A phenylalanine, set among strands rich in leucine and valine, marked the site considered here, with an aspartate and a loop arginine adding charge. The target was an Mce-associated membrane protein from Pseudonocardiaceae, possibly just one domain of it, and the binder was a 91-residue minibinder. Nothing was measured experimentally: all structures and binding effects were computed predictions.

Target sequence: MTAVQEELVTEDEVPVAKRPSRRWPLIGLIVLCLGLGGWFRWQATTLWDDPAAQNQALVDPSGTSQVASEIGDALGKVFSYRYDNTAQTEQAAKQVLAGDALGQYDKLFAEVRKQAPAQKLVLTTKAVLTGVSLLDGDRAQLLVFLDQSATRGDNNQSAVAPAQLTVTAQRQDGHWRITGLQPR

Starting binder: PSLEEKFEEEFEEFLRKEGLMRGNELNILVDSPEMFYELMERMFNLFFDEFLEEFGDEYAGYSEEELYEKLFKAFYKYYKREFKKWKKKNQ

Predicted structure:
Amino acid sequence: MTAVQEELVTEDEVPVAKRPSRRWPLIGLIVLCLGLGGWFRWQATTLWDDPAAQNQALVDPSGTSQVASEIGDALGKVFSYRYDNTAQTEQAAKQVLAGDALGQYDKLFAEVRKQAPAQKLVLTTKAVLTGVSLLDGDRAQLLVFLDQSATRGDNNQSAVAPAQLTVTAQRQDGHWRITGLQPR
Amino acid sequence: PSLEEKFEEEFEEFLRKEGLMRGNELNILVDSPEMFYELMERMFNLFFDEFLEEFGDEYAGYSEEELYEKLFKAFYKYYKREFKKWKKKNQ
Repeated sequence: MTAVQEELVTEDEVPVAKRPSRRWPLIGLIVLCLGLGGWFRWQATTLWDDPAAQNQALVDPSGTSQVASEIGDALGKVFSYRYDNTAQTEQAAKQVLAGDALGQYDKLFAEVRKQAPAQKLVLTTKAVLTGVSLLDGDRAQLLVFLDQSATRGDNNQSAVAPAQLTVTAQRQDGHWRITGLQPR
Repeated sequence: PSLEEKFEEEFEEFLRKEGLMRGNELNILVDSPEMFYELMERMFNLFFDEFLEEFGDEYAGYSEEELYEKLFKAFYKYYKREFKKWKKKNQ
């Protein structure tokens, strides 16, 4: 069905501003998992400040694009989850996480793992924006915006929610691995 | 400075801090015009929460909703300028 619901707005018109609402019912699990992790990380974390003395993100477009692409793909894999096939997510986590990120990921996902069988939970995650705030040889820091879709098989409800992460990464053996995860 | 000028100064500094602006040019990797707007709008909403925390008392004469609407109008003008630059670079 090709419906023209609203005429295209001319370039001089300002769209009506609409602040995102916070709806509790369907978003509760997604927000709870990311919010609880974010609250703990926010209280316990100072971002690992790494002065930008040799920040190459400003002068190395190819390296910047590579780390953004690899980390975006990695986040999509480790934050996607199926209750009926957990091995795929767990294997991806072993391949792309290193250092402190392993424990941070486990804390973020502990409640998901606990709740997912009863809820028949399917999470699908996609990185939609990746900014590289630091690139220093084999180290990087990124801000990543994610879209996360959740479907509960126990009640056939679905929700989509945004998420934001500060990511610390290190190149190991020619590939970028996530070494730090802080929800925003 | 006007609210519009204050917005642009603070928003660009926010984008630089987050790695999405290099000097005076956006450093954003997206595949489509729709994604460009969506991500800029998401950055604006994240920025607005920080703006309220830092400058909310200076603008207490506006309700939160009034301030959001005024800043969103400034954001939309800014977005249109930056979208033209982005489109030119990605043609």

The starting binder, which served as the first lead, had no reliably modelled position on the target.

The first variant carried E18Q, removing a negative charge from the binder's first helix at a position with no dependable contacts. The replacement was predicted to leave the binder holding the target less tightly. The variant could not be placed with confidence either, so no contact explained the drop, and E18 stayed.

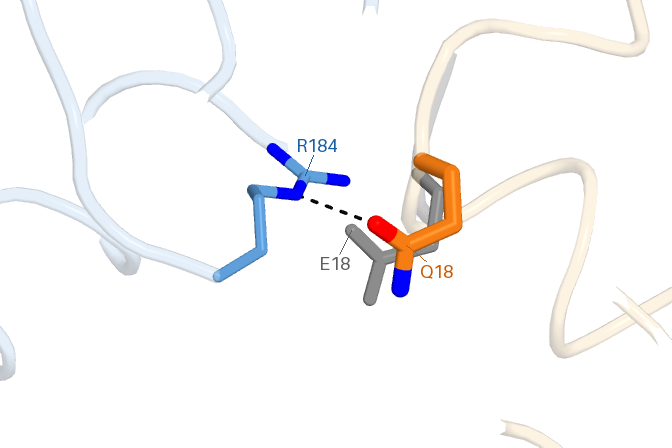
E18Q near target R184, with the old binder laid onto the new pose; in close-ups the old side chain is gray, the new one orange and target residues blue. Only one of the repeated predictions is pictured each time, with dashes for its possible hydrogen bonds; only those that persist from model to model count as bonds in the text.

Next came G19M, R22H and L29F in the loop after the binder's first helix, together with Y68F in its third helix. None of the old residues had an assignable partner. With these applied, predicted binding stayed about flat. The pose remained uncertain, and the set was not kept.

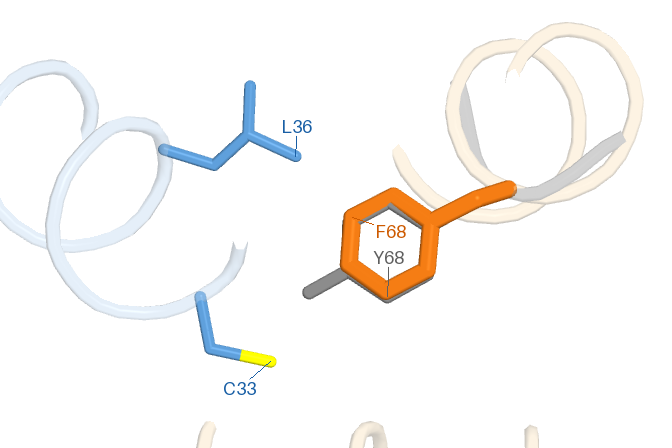
Y68F with target C33 and L36, the old binder laid onto the new pose.

L39I exchanged a leucine in the binder's second helix, still without defined contacts, for its isomer. This appeared to improve modelled binding greatly. A credible pose emerged, with I39 resting against target L129 and F145. Isoleucine is just as hydrophobic as leucine but branches closer to the backbone, and that shape may have fitted these strand residues better. The variant became the current lead.

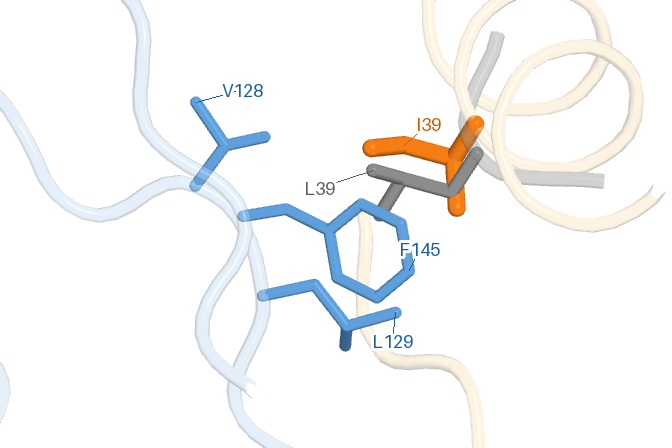
L39I with target V128, L129 and F145.

Y37V shortened a nearby second-helix residue that made no consistent contact with the target. For this replacement, predicted binding was far lower. The binder lost its well-defined placement, which direct contacts could not explain. The tyrosine may have supported the binder's own fold, and it was retained.

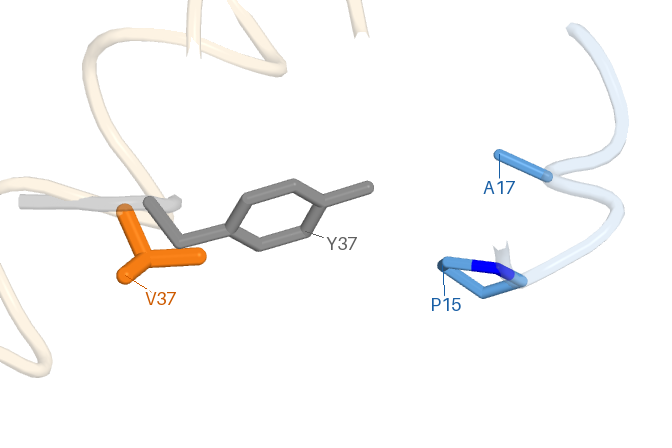
Y37V with target P15 and A17, the variant laid onto the earlier design's pose.

The following variant combined M43I and L52Y in the second helix with E69Q and K70E in the third. Binder M43 had lain against target F145, L52 had grazed target R19, and the other two had no lasting partners. The computed effect on target engagement was a plain improvement over the current lead. I43 still met F145, while Y52, Q69 and E70 made no persistent contact, and binder L20 lost its contact with target G131. A less flexible hydrophobic side chain beside F145 may have helped, but no replacement was tested alone. All four entered the current lead.

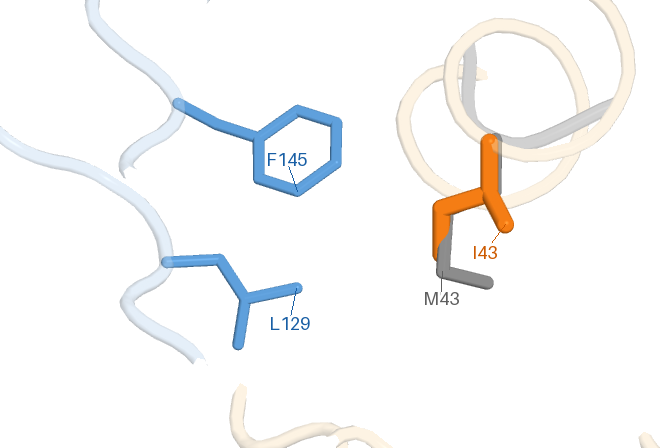
M43I with target L129 and F145.

E18Y, L20Y, I39W and L46Y then introduced large aromatic side chains together. Binder E18 had touched target L143 and formed a salt bridge with R184. Both L20, in the loop, and I39 had covered target L129 and F145, while L46, in the second helix, had reached L143, F145, Q164 and R184. The set was predicted to leave the binder much more loosely attached. No dependable pose remained. Crowding around F145 was a plausible cause, although no single replacement could be blamed, and the current lead stood.

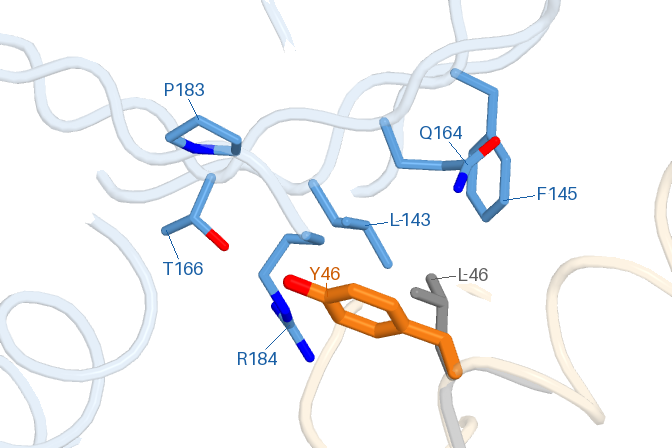
L46Y with target L143, F145, Q164 and R184, the variant laid onto the earlier design's pose.

Y76M altered a third-helix residue that had no regular partner on the target. When it was applied, computed binding held roughly level. M76 picked up a contact with target V14, outside the strand site, which apparently added little. The replacement was not carried forward.

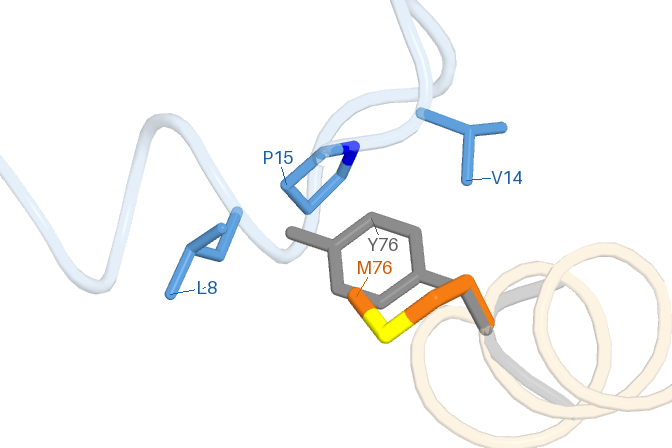
Y76M with target L8, V14 and P15, the old binder laid onto the new pose.

E18R reversed the charge of the binder residue that lay against target L143 and paired with R184. It appeared to impair predicted binding. R18 still reached L143, but now brought a positive charge close to target R184. Repulsion between the arginines was a likely cost, and the glutamate was kept.

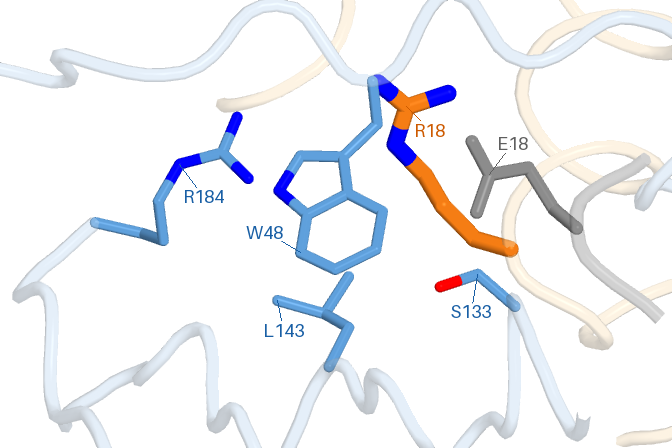
E18R with target W48, S133, L143 and R184.

E18Y was then tried alone, again replacing the partner of target L143 and R184. For this variant, modelled binding was about steady. The pose shifted, and Y18 settled against target W48 and L143 with no salt bridge. Either the ring's packing made up for the lost charge pair, or that pair had contributed little. The result also suggested that E18Y had not, by itself, caused the large drop in the earlier aromatic set. The current lead was unchanged.

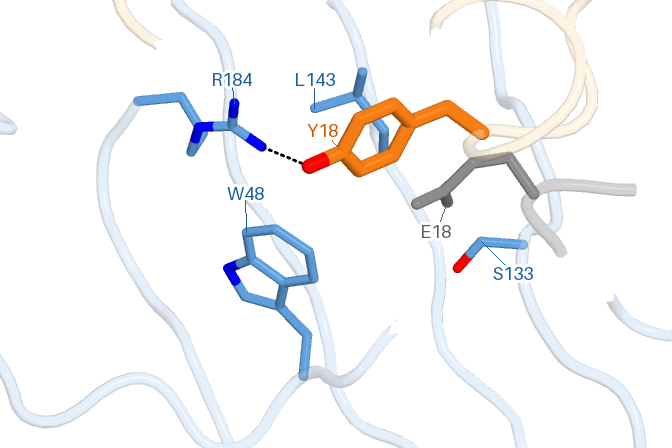
E18Y with target W48, S133, L143 and R184.

R42H replaced a richly connected arginine in the binder's second helix. R42 had lain against target F145 and P162, formed a salt bridge with D147, and hydrogen-bonded to Q164 and to the backbone of L146 and A163. Predicted target engagement was sharply reduced relative to the current lead. H42 touched only P162 and Q164, without those polar bonds. The binder moved, so that its I39 left target L129 and its L46 left Q164. In the binder's loop, L26 now met target L129, while L29 packed against target V128 and formed a backbone hydrogen bond with it, but these gains did not compensate. Histidine, shorter and usually neutral, probably could not match arginine's reach, charge and hydrogen-bond donors. R42 stayed.

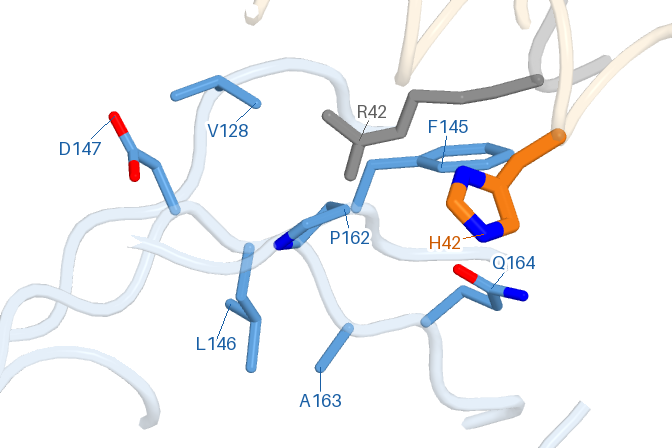
R42H with target F145, L146, D147, P162, A163 and Q164.

K17S trimmed a first-helix lysine that only brushed target S133. The replacement was expected to leave the binder holding on about as tightly. S17 made the same marginal contact, suggesting that length and charge mattered little at this edge of the interface. It was not adopted.

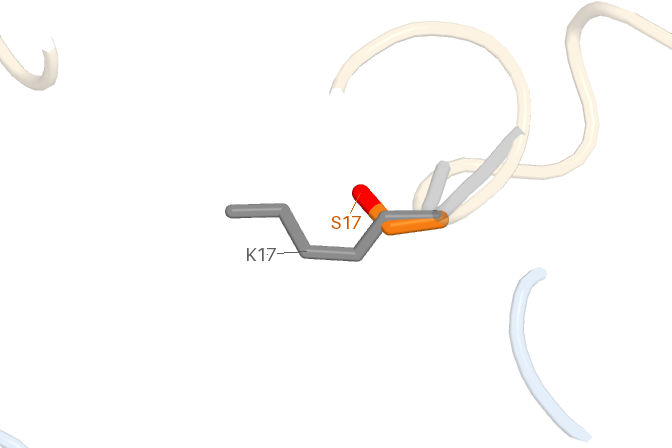
K17S, with the old binder laid onto the new pose and no target residue close enough to be drawn.

E18N put a shorter, neutral side chain in place of the glutamate that met target L143 and R184. With it applied, predicted binding stayed essentially flat. N18 kept the L143 contact and gave up the salt bridge. Since both asparagine and tyrosine were tolerated in this pose, the bridge seemed dispensable, and the cost of arginine more likely came from its positive charge. The earlier drop with glutamine, in a binder with no settled pose, remained unexplained. E18 was left in place.

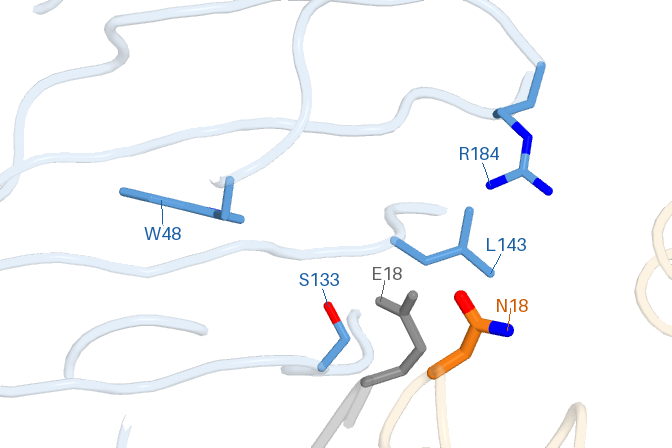
E18N with target W48, S133, L143 and R184.

Another variant joined K17S with L20H, L46G and D49Y. Binder K17 had skimmed target S133, L20 had covered L129 and F145, L46 had met L143, F145, Q164 and R184, and D49, in the second helix, had no stable partner. The combination appeared to impair computed binding severely. The binder could no longer be placed reliably. Because K17S alone had changed little, suspicion fell on the others. Losing both leucines would strip hydrophobic cover from F145, and glycine could also loosen the helix, but these effects were not separated. The set was dropped.

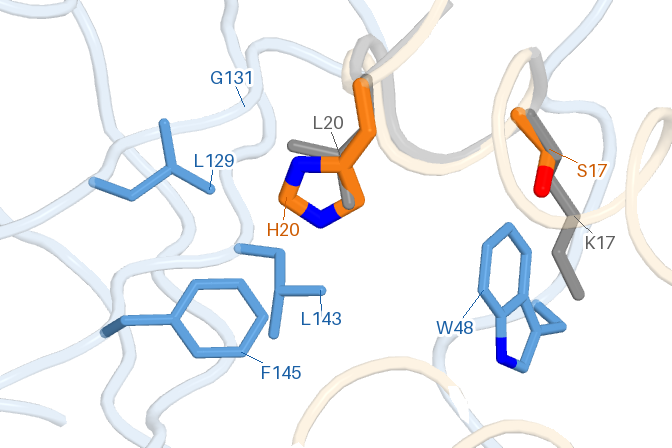
L20H and K17S with target L129, G131, L143 and F145, the variant laid onto the earlier design's pose.

E18I, N27L, R42K and L46I were also made together. Binder E18 had engaged target L143 and R184, and N27, in the loop, had lightly touched L129. R42 had held its polar network around target D147, and L46 had packed across L143, F145, Q164 and R184. For this variant, predicted binding was much lower. No trustworthy pose was found. Lysine keeps the positive charge but lacks arginine's flat, multiply bonding tip, which could account for the loss, although the altered shape at position 46 or the other replacements may have contributed. None was kept.

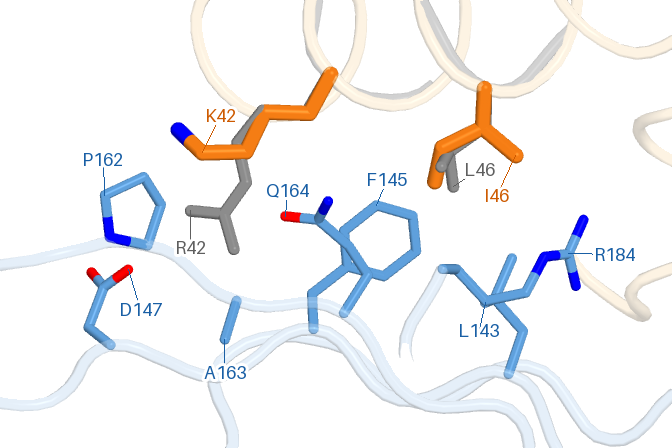
R42K and L46I with target L143, F145, D147, Q164 and R184, the variant laid onto the earlier design's pose.

M35R changed a second-helix methionine that made only slight contact with target D147. Modelled target engagement was comparable to that of the current lead. R35 formed a salt bridge with D147, but that aspartate had already been paired with binder R42 in the lead, so another positive partner may have offered little. The methionine remained.

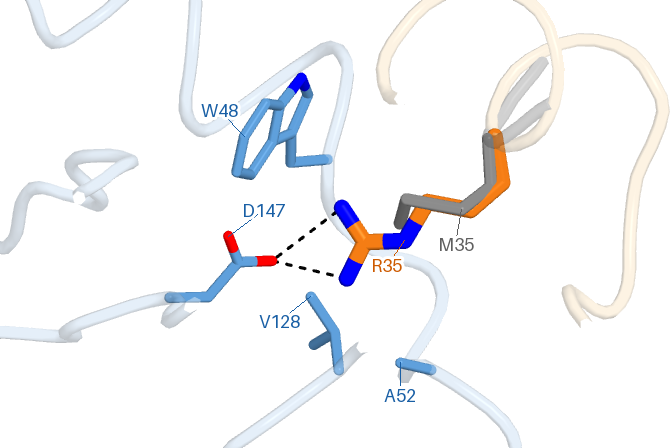
M35R with target W48, A52, V128 and D147, the old binder laid onto the new pose.

The best design overall carried L39I, M43I, L52Y, E69Q and K70E. It was predicted to bind far better than the starting binder, with a confidently modelled interface.

Final binder: PSLEEKFEEEFEEFLRKEGLMRGNELNILVDSPEMFYEIMERIFNLFFDEFYEEFGDEYAGYSEEELYQELFKAFYKYYKREFKKWKKKNQ

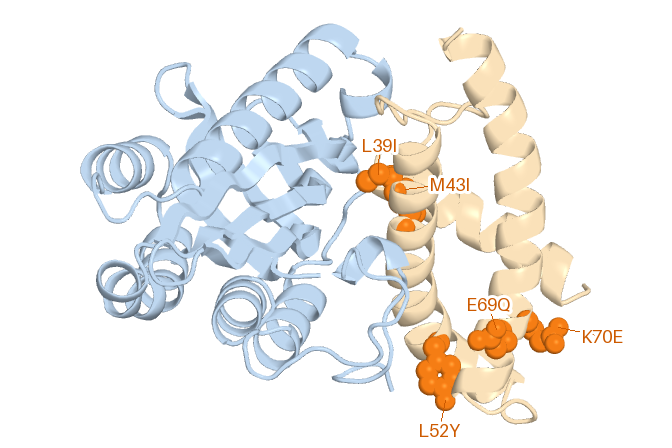
The whole final complex, with the target pale blue, the binder pale orange and side chains that differ from the start as orange spheres.

The predictions favored a binder that laid its second helix and the preceding loop over target L129, L143 and F145. Medium-sized aliphatic side chains supplied the cover, with isoleucine at binder position 39 the clearest gain, joined by L20, I28, I43 and L46. They also favored arginine at binder position 42, able to lie against target F145 and P162 while bonding to D147, Q164 and the strand backbone.

Near target R184, binder E18 and E50 formed salt bridges, though position 18 also accepted asparagine or tyrosine. Binder E38 sat close to the like charge of target D147 and went untested. The predictions argued against a positive charge at binder position 18, histidine at 42 and valine in place of Y37. With less certainty, since these changes came in groups, they also disfavored lysine at 42 and bulky aromatic, polar or very small replacements in the hydrophobic patch over F145.